Biochemist: The target is large ribosomal subunit protein bL12.

Target sequence: MELAELVKAMEKKFGVSAAVPMMAGGAAGAGEEKTEFDVLLKAAGGQKINVIKAVREITSLGLKEAKDLVEGAPKVVREKVKKVEAEEMKKKLEEAGATAELQ

Starting minibinder: SPMTKEEINADYQRVSNLYLNLKAVIKEFEKNGGKKSSDEYKDMIYYLKLADRFMDKYIRMFDEAEAAQ

The predicted pose of the binder on its target:
């Protein structure tokens, strides 16, 4: 089965589109001195395979788990990471084309 | 001719969008009292799994394209 046939079948049967769904997210910011951060994958962007590979490097997750995490964005990819490491992880995600935040 | 990594990413994105939109349809079906035993639900799960397999295929193709450079 070719991709075009899949797209057509899913549109016809379920009324779904290949377009990106919109997501609203809330975040509580803190402006105090912090020693540990959560690394949030806020949006995967248009190069999701690159982001999946970056998530696997950051988290040591298997391919399936990393794929599910990226497809479920926004998602926290690591918790309670020291500032230097957290900034490296954020940089890796951004270099892959994602939007990431430290929380 | 073989697909470029850029083309593979673009096709992955299209399938990923279908997958996510179908997941939203499934959630709405369940919220509205839809039964997991129904033929409609089974059909949605079939296509969700098929889209997931396409995504896995594009990841493998991307890895192959990277290795071939």
């Amino acid at each position: 089965m070719e991709l075009a046939e899949l797209v057509k079948a899913m549109e016809k049967k379920f009324g779904v589109s290949a377009a990106v769904p919109m997501m609203a997210g809330g975040a509580a910011g803190a402006g105090e001195e912090k020693t540990e951060f959560d690394v949030l994958l806020k949006a995967a962007g248009g190069q999701k395979i690159n982001v999946i590979k970056a998530v696997r490097e950051i988290t040591s997750l298997g391919l399936k788990e990393a794929k599910d995490l990226v497809e479920g964005a926004p998602k926290v990819v690591r918790e309670k990471v020291k500032k230097v490491e957290a900034e490296e992880m954020k940089k890796k995600l951004e270099e892959a084309g994602a939007t990431a935040e430290l929380q | 001719s073989p697909m470029t990594k850029e083309e593979i990413n673009a096709d992955y994105q299209r399938v990923s969008n279908l997958y996510l939109n179908l997941k939203a349809v499934i959630k709405e079906f369940e919220k509205n009292g839809g039964k997991k035993s129904s033929d409609e639900y089974k059909d949605m799960i079939y296509y969700l799994k098929l889209a997931d397999r396409f995504m896995d295929k594009y990841i493998r193709m991307f890895d192959e394209a990277e290795a071939a450079q």

All structures and changes in binding here are predictions, not measurements.

What happens with the binder swap L18K?

Structural biologist: Leu18, in helix 1, lies against the target's Val7, Met10 and Val16 through Ala18. The swap is predicted to stabilize the complex, making this candidate the current lead. Lysine keeps those contacts and adds a salt bridge to target Glu11 and a hydrogen bond to Val16's backbone. Its long stem probably substitutes for leucine while its charged tip reaches polar partners.

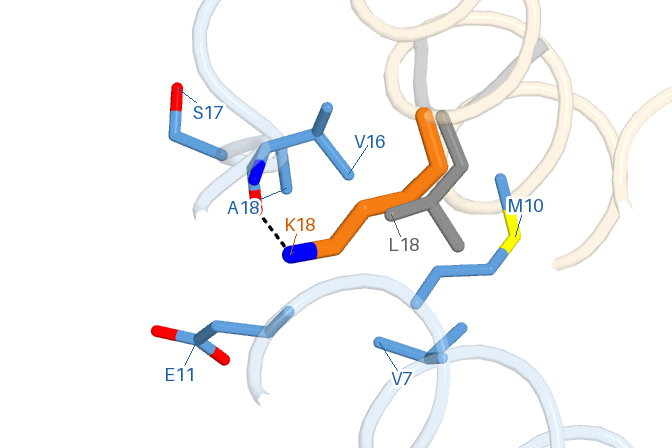
L18K, with the old side chain gray, the new one orange, and target Val7, Met10, Glu11 and Val16 through Ala18 blue. Dashes in these pictures mark polar contacts in a single prediction; the description keeps to bonds found in a majority of the models.

Biochemist: What about N9Y with A51L?

Structural biologist: Asn9 hydrogen-bonds to the target backbone at Gly46 and Ile49; Ala51, in helix 2, touches target Met10. This candidate is far less likely to bind, by the model. The binder shifts, with Tyr9 meeting target Gly62 and Leu63, and Leu51 adding target Leu6. Either larger side chain could be responsible.

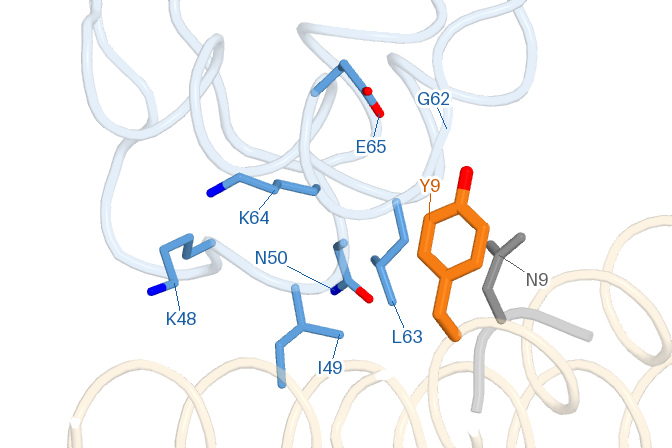
N9Y near target Ile49, Gly62 and Leu63.

Biochemist: And Y12K with A51L?

Structural biologist: Tyr12 rests against target Lys48, Ile49 and Ile52 and hydrogen-bonds to Glu71, while Ala51 touches target Met10. The pair is predicted to destabilize the complex greatly. No reliable arrangement emerges, so blaming the lost ring is only a guess.

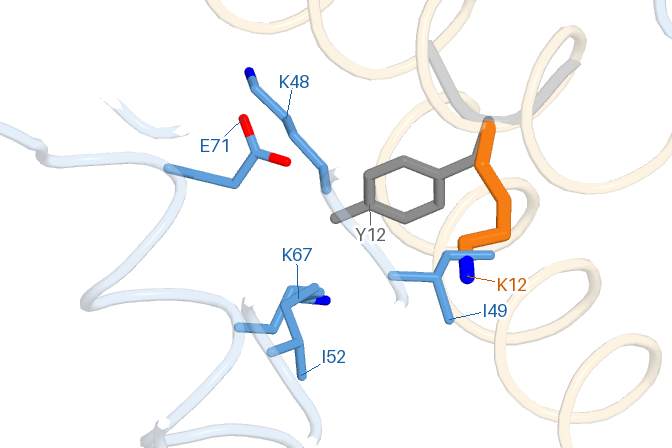
Y12K overlaid on the earlier pose, near target Lys48, Ile49 and Glu71.

Biochemist: What does F62H do?

Structural biologist: Phe62, in helix 2, contacts target Ile49 and Lys53. By the model, binding becomes less likely. The binder moves, and His62 meets target Leu63 and Lys64 and hydrogen-bonds to Lys67. These contacts don't explain the loss.

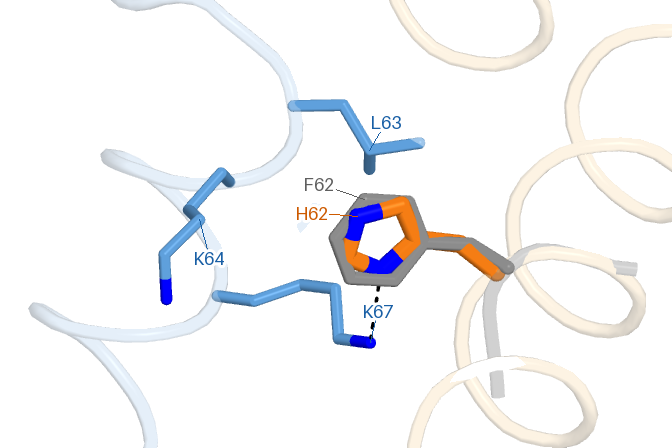
F62H by target Leu63, Lys64 and Lys67, with the old binder overlaid on the new pose.

Biochemist: How about R14F and N17V?

Structural biologist: Arg14 grazes target Leu3 and Val7; Asn17 lies along the target's Ala18 loop, hydrogen-bonding to its backbone. Together the swaps are predicted to destabilize the complex. In a shifted pose, Phe14 sits more firmly against the same partners, but Val17 loses the hydrogen bond, which may outweigh that gain.

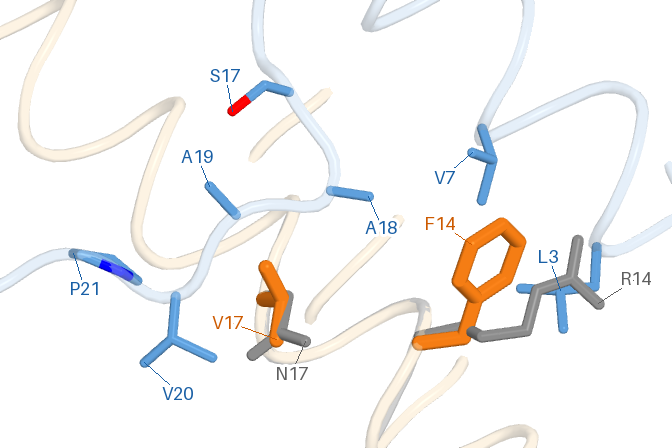
R14F and N17V near target Leu3, Val7 and Ala18, with the old binder overlaid on the new pose.

Biochemist: S16D with E66D?

Structural biologist: Ser16 hydrogen-bonds to target Lys48 and Glu71, and Glu66 forms a salt bridge with target Lys53. The model makes binding much less likely and cannot place the binder reliably. Asp16 might repel Glu71, or the shorter Asp66 might miss Lys53.

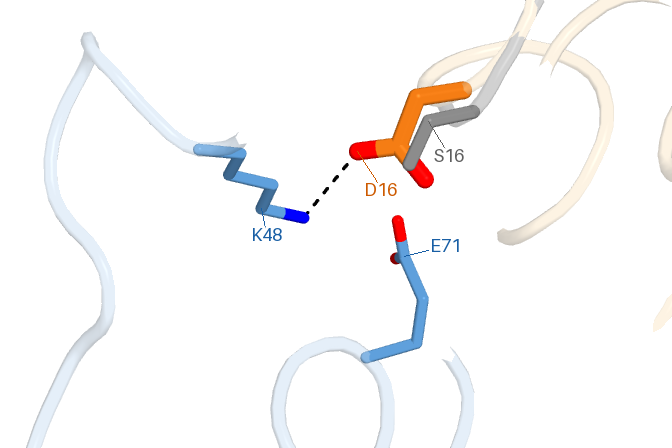
S16D beside target Lys48 and Glu71.

Biochemist: And F62G?

Structural biologist: This removes the ring lying against target Ile49 and Lys53. Strong destabilization is predicted, with no dependable pose. Glycine probably leaves a gap and may loosen the helix.

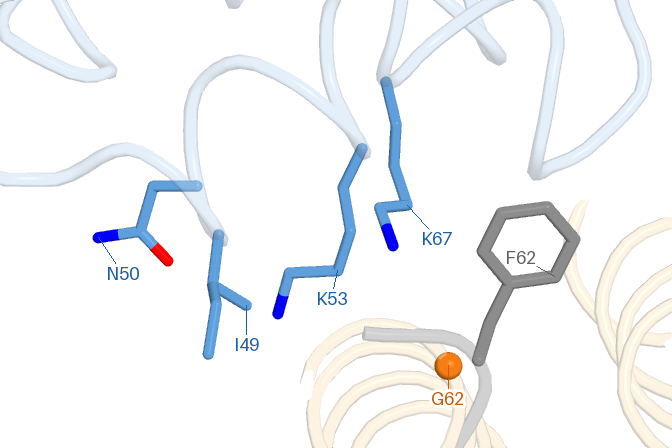
F62G near target Ile49 and Lys53.

Biochemist: What about N9F?

Structural biologist: Asn9 touches target Gln47 alongside its backbone bonds. The candidate is far less likely to bind, by the model, and its placement is uncertain. Like tyrosine, phenylalanine lacks the amide that seems to suit this backbone.

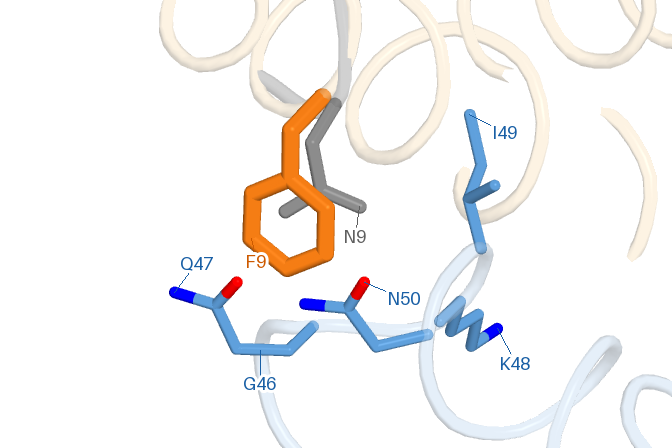
N9F overlaid on the earlier pose, beside target Gly46 through Asn50.

Biochemist: And N21F?

Structural biologist: Asn21 touches target Val16 and hydrogen-bonds to Ser17 and Ala19. The swap is predicted to destabilize the complex. The binder shifts, and Phe21 touches target Gly15 and Ser17 without those bonds, suggesting this loop prefers a polar partner.

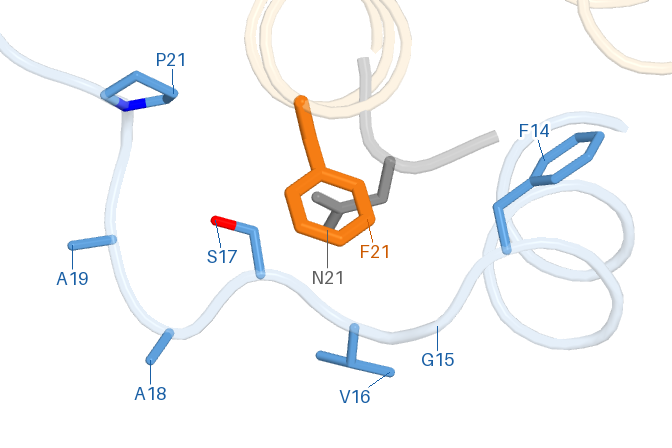
N21F near target Gly15, Ser17 and Ala19.

Biochemist: What comes of N9Q with F62H?

Structural biologist: Asn9 holds the target backbone at Gly46 and Ile49, and Phe62 contacts target Ile49 and Lys53. This candidate is more likely to bind, by the model, and becomes the current lead. Gln9 hydrogen-bonds to the target backbone at Lys48 and Ile49; His62 stays against Ile49 and hydrogen-bonds to Lys53. Since F62H alone loses ground, glutamine makes the difference here, perhaps by holding a pose that suits histidine.

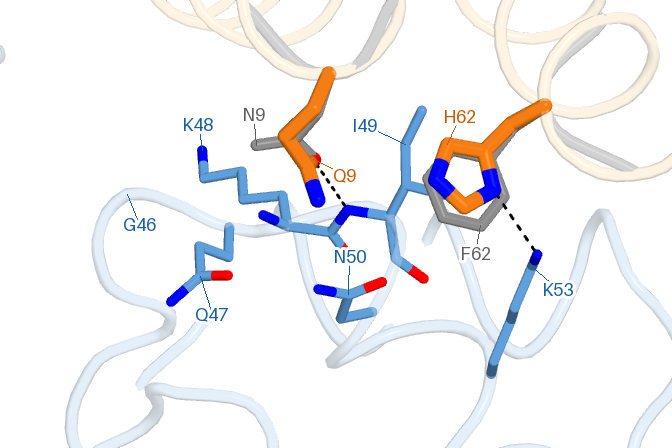
N9Q and F62H near target Lys48, Ile49 and Lys53.

Biochemist: What about Y12K alone?

Structural biologist: Tyr12 still contacts target Lys48, Ile49, Ile52 and Glu71. Lysine is predicted to destabilize the complex severely, leaving no trustworthy pose. It probably cannot replace the ring's broad surface, and may repel Lys48.

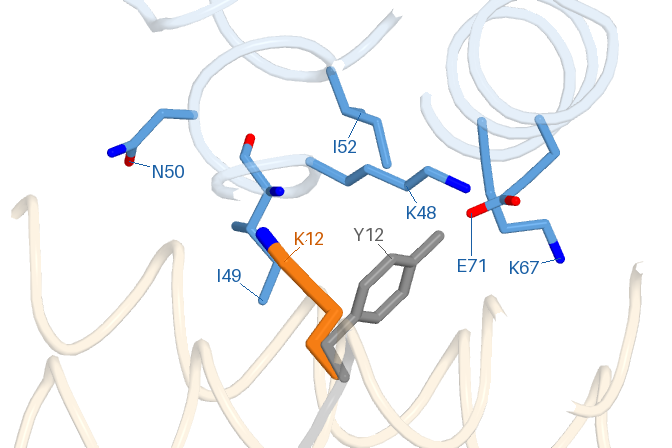
Y12K overlaid on the earlier pose, near target Lys48, Ile52 and Glu71.

Biochemist: And D56Y?

Structural biologist: Asp56, in helix 2, forms a salt bridge with target Lys67. Binding becomes far less likely in the model. Tyr56 meets target Ile49 instead, the binder moves, and its Gln9 loses its backbone bonds. Losing the charge pair plausibly contributes.

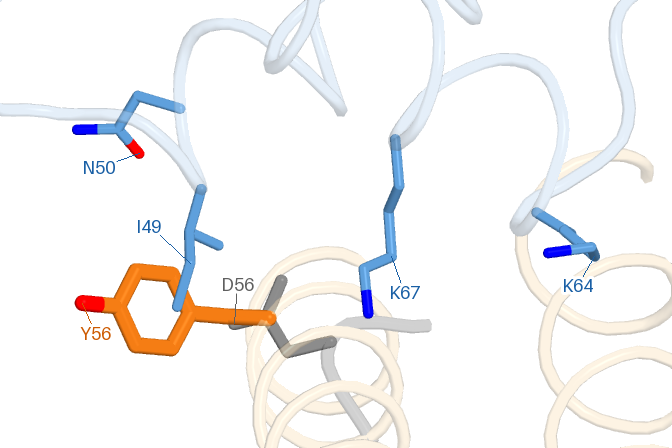
D56Y near target Ile49 and Lys67.

Biochemist: How do K5L and Q13A fare?

Structural biologist: Lys5 has no lasting target contact, while Gln13 hydrogen-bonds to the target backbone at Gly45 and Lys48. The pair is predicted to stabilize the complex and joins the current lead. Neither new residue steadily touches the target. The binder repositions: its Gln9 loses its backbone bonds, its Tyr12 meets target Leu63, and its Ser16 and Asn17 reach target Arg56. Similar shifts accompany losing candidates, so the contacts don't explain the gain, and neither swap can take sole credit.

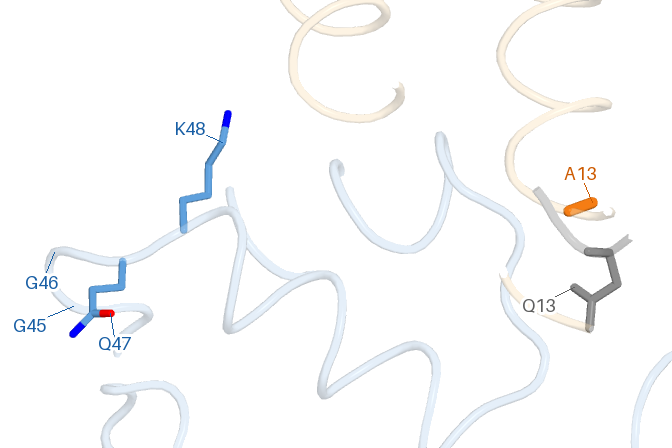
Q13A beside target Gly45 through Lys48.

Biochemist: What about L20F?

Structural biologist: Leu20 now nestles against target Pro21, Arg56 and Glu57. The model rates this candidate much less likely to bind. Phe20 keeps those neighbors, but binder Ser16 loses target Arg56. The ring may crowd the site, though so small a contact change hardly explains the drop.

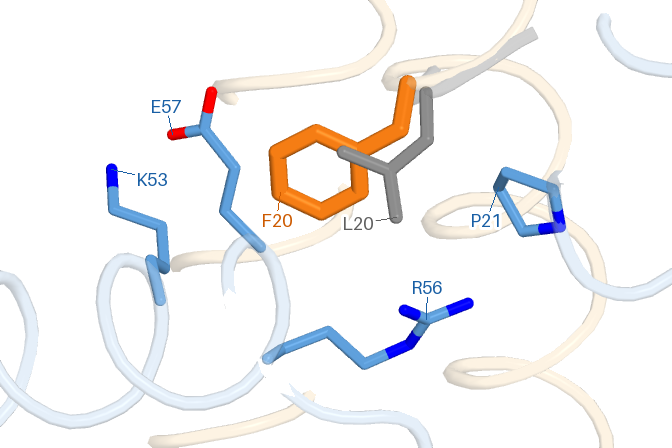
L20F near target Pro21, Arg56 and Glu57.

Biochemist: And I59F?

Structural biologist: Ile59, in helix 2, contacts target Ile49, Ile52 and Lys53. A large destabilization is predicted. Phe59 adds target Leu63, but binder Tyr12 loses it, and helix 1 regains some earlier contacts. The two rings may compete for space.

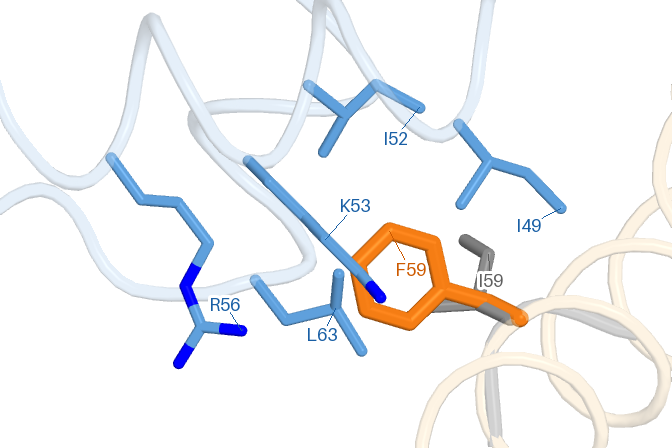
I59F near target Ile49, Ile52 and Leu63, with the old binder overlaid on the new pose.

Biochemist: A51S with D52E?

Structural biologist: Ala51 touches target Met10, and Asp52 pairs with target Lys53. By the model, this candidate is far less likely to bind. Ser51 keeps its contact, but Glu52 loses the salt bridge and sits near target Asp68. Repulsion is a plausible cause, though serine may contribute.

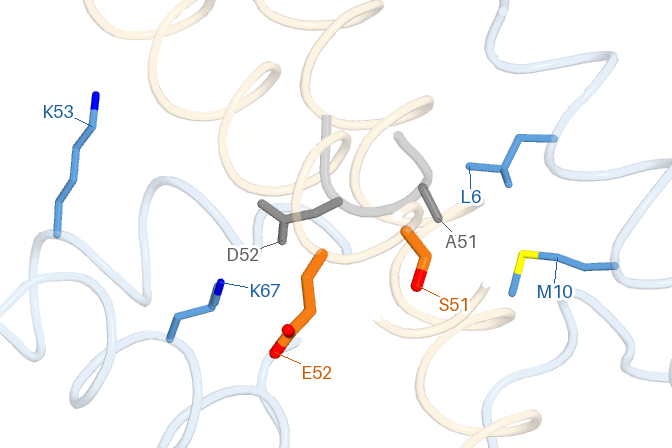
A51S and D52E near target Met10, Lys53 and Lys67.

Biochemist: What about D63N and E66R?

Structural biologist: Asp63 forms salt bridges with target Lys48 and Lys67, and Glu66 with target Lys64 and Lys67, though both also lie near target acids. The swaps are predicted to destabilize the complex sharply. No convincing pose emerges; attraction to the lysines probably matters more than relieving repulsion.

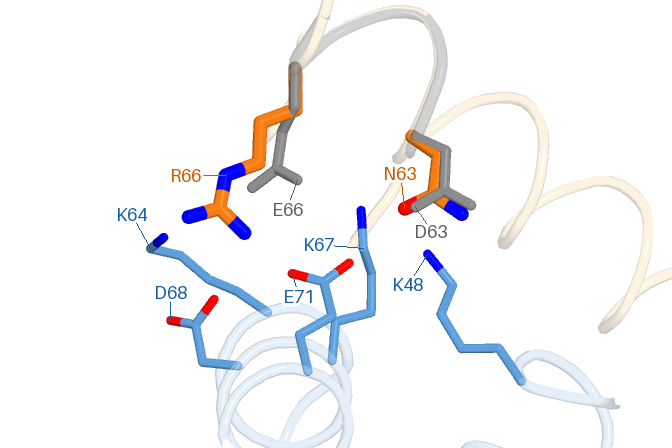
D63N and E66R overlaid on the earlier pose, near target Lys48, Lys64 and Lys67.

Biochemist: And S16M with A51E?

Structural biologist: Ser16 touches target Arg56, and Ala51 target Met10. Binding is much less likely, according to the model. In a shifted pose, Met16 contacts target Arg56 and Glu57, while Glu51 moves to target Leu3. Placing a charge against that hydrophobic helix may be costly, as may methionine's bulk.

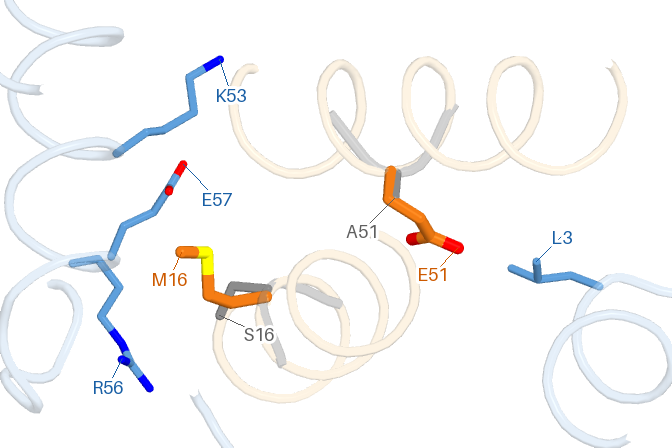
S16M and A51E near target Leu3, Arg56 and Glu57, with the old binder overlaid on the new pose.

Biochemist: How about L20G with K23R?

Structural biologist: Leu20 contacts target Pro21, Arg56 and Glu57, and Lys23 forms a salt bridge with that glutamate. This pair is predicted to destabilize the complex greatly. The binder shifts and neither replacement keeps a steady contact, so lost packing and lost charge pairing could both matter.

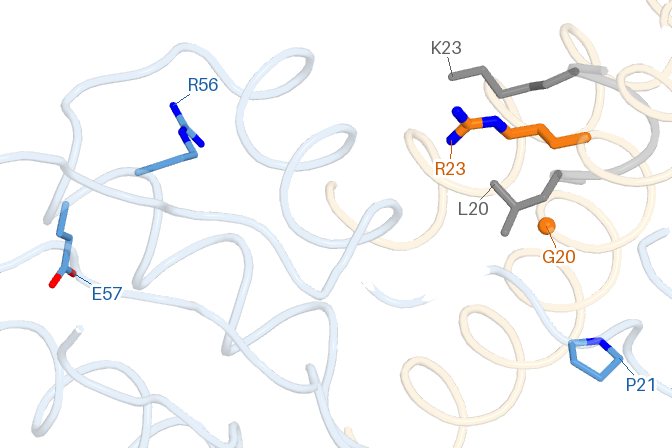
L20G and K23R near target Pro21, Arg56 and Glu57.

Biochemist: Which design comes out best?

Structural biologist: The one carrying K5L, N9Q, Q13A, L18K and F62H. By the model, it is far more likely to bind than the start, and its interface is confidently predicted.

Final sequence: SPMTLEEIQADYARVSNKYLNLKAVIKEFEKNGGKKSSDEYKDMIYYLKLADRFMDKYIRMHDEAEAAQ

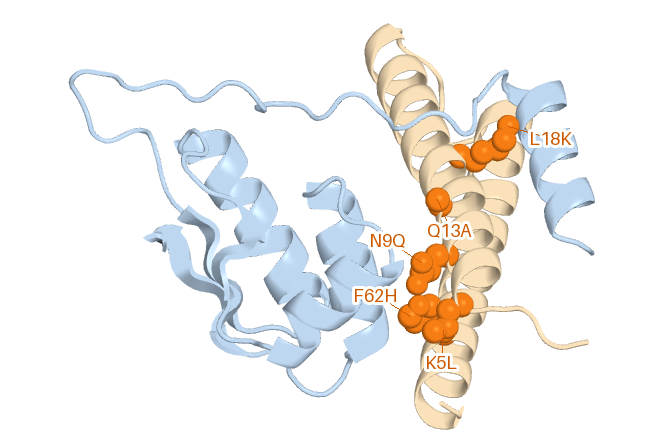
The whole final complex, with the target pale blue, the binder pale orange and side chains that differ from the start as orange spheres.

Biochemist: So what does this target want from a binder?

Structural biologist: The predictions favor hydrophobic cover for the target's Leu3, Leu6, Met10 and Phe14, supplied by binder Leu22, Tyr47, Leu50, Phe54 and a small Ala51. Alongside, they favor binder Lys18 reaching target Glu11, and amides at binder positions 17 and 21 bonding to the adjoining loop's backbone.

Farther along, they favor binder Tyr12 against target Leu63, and aliphatic Leu20 and Ile59 against target Pro21 and Ile49, respectively. Binder acids at 52, 56, 63 and 66 face the target's lysines, and binder Lys23 pairs with target Glu57. Histidine at binder position 62 is favored when it arrives with Gln9.

The predictions argue against aromatic swaps at binder positions 9, 20, 21, 56 and 59, removing the ring at 12 or 62, and giving up the salt bridges to the target's lysines.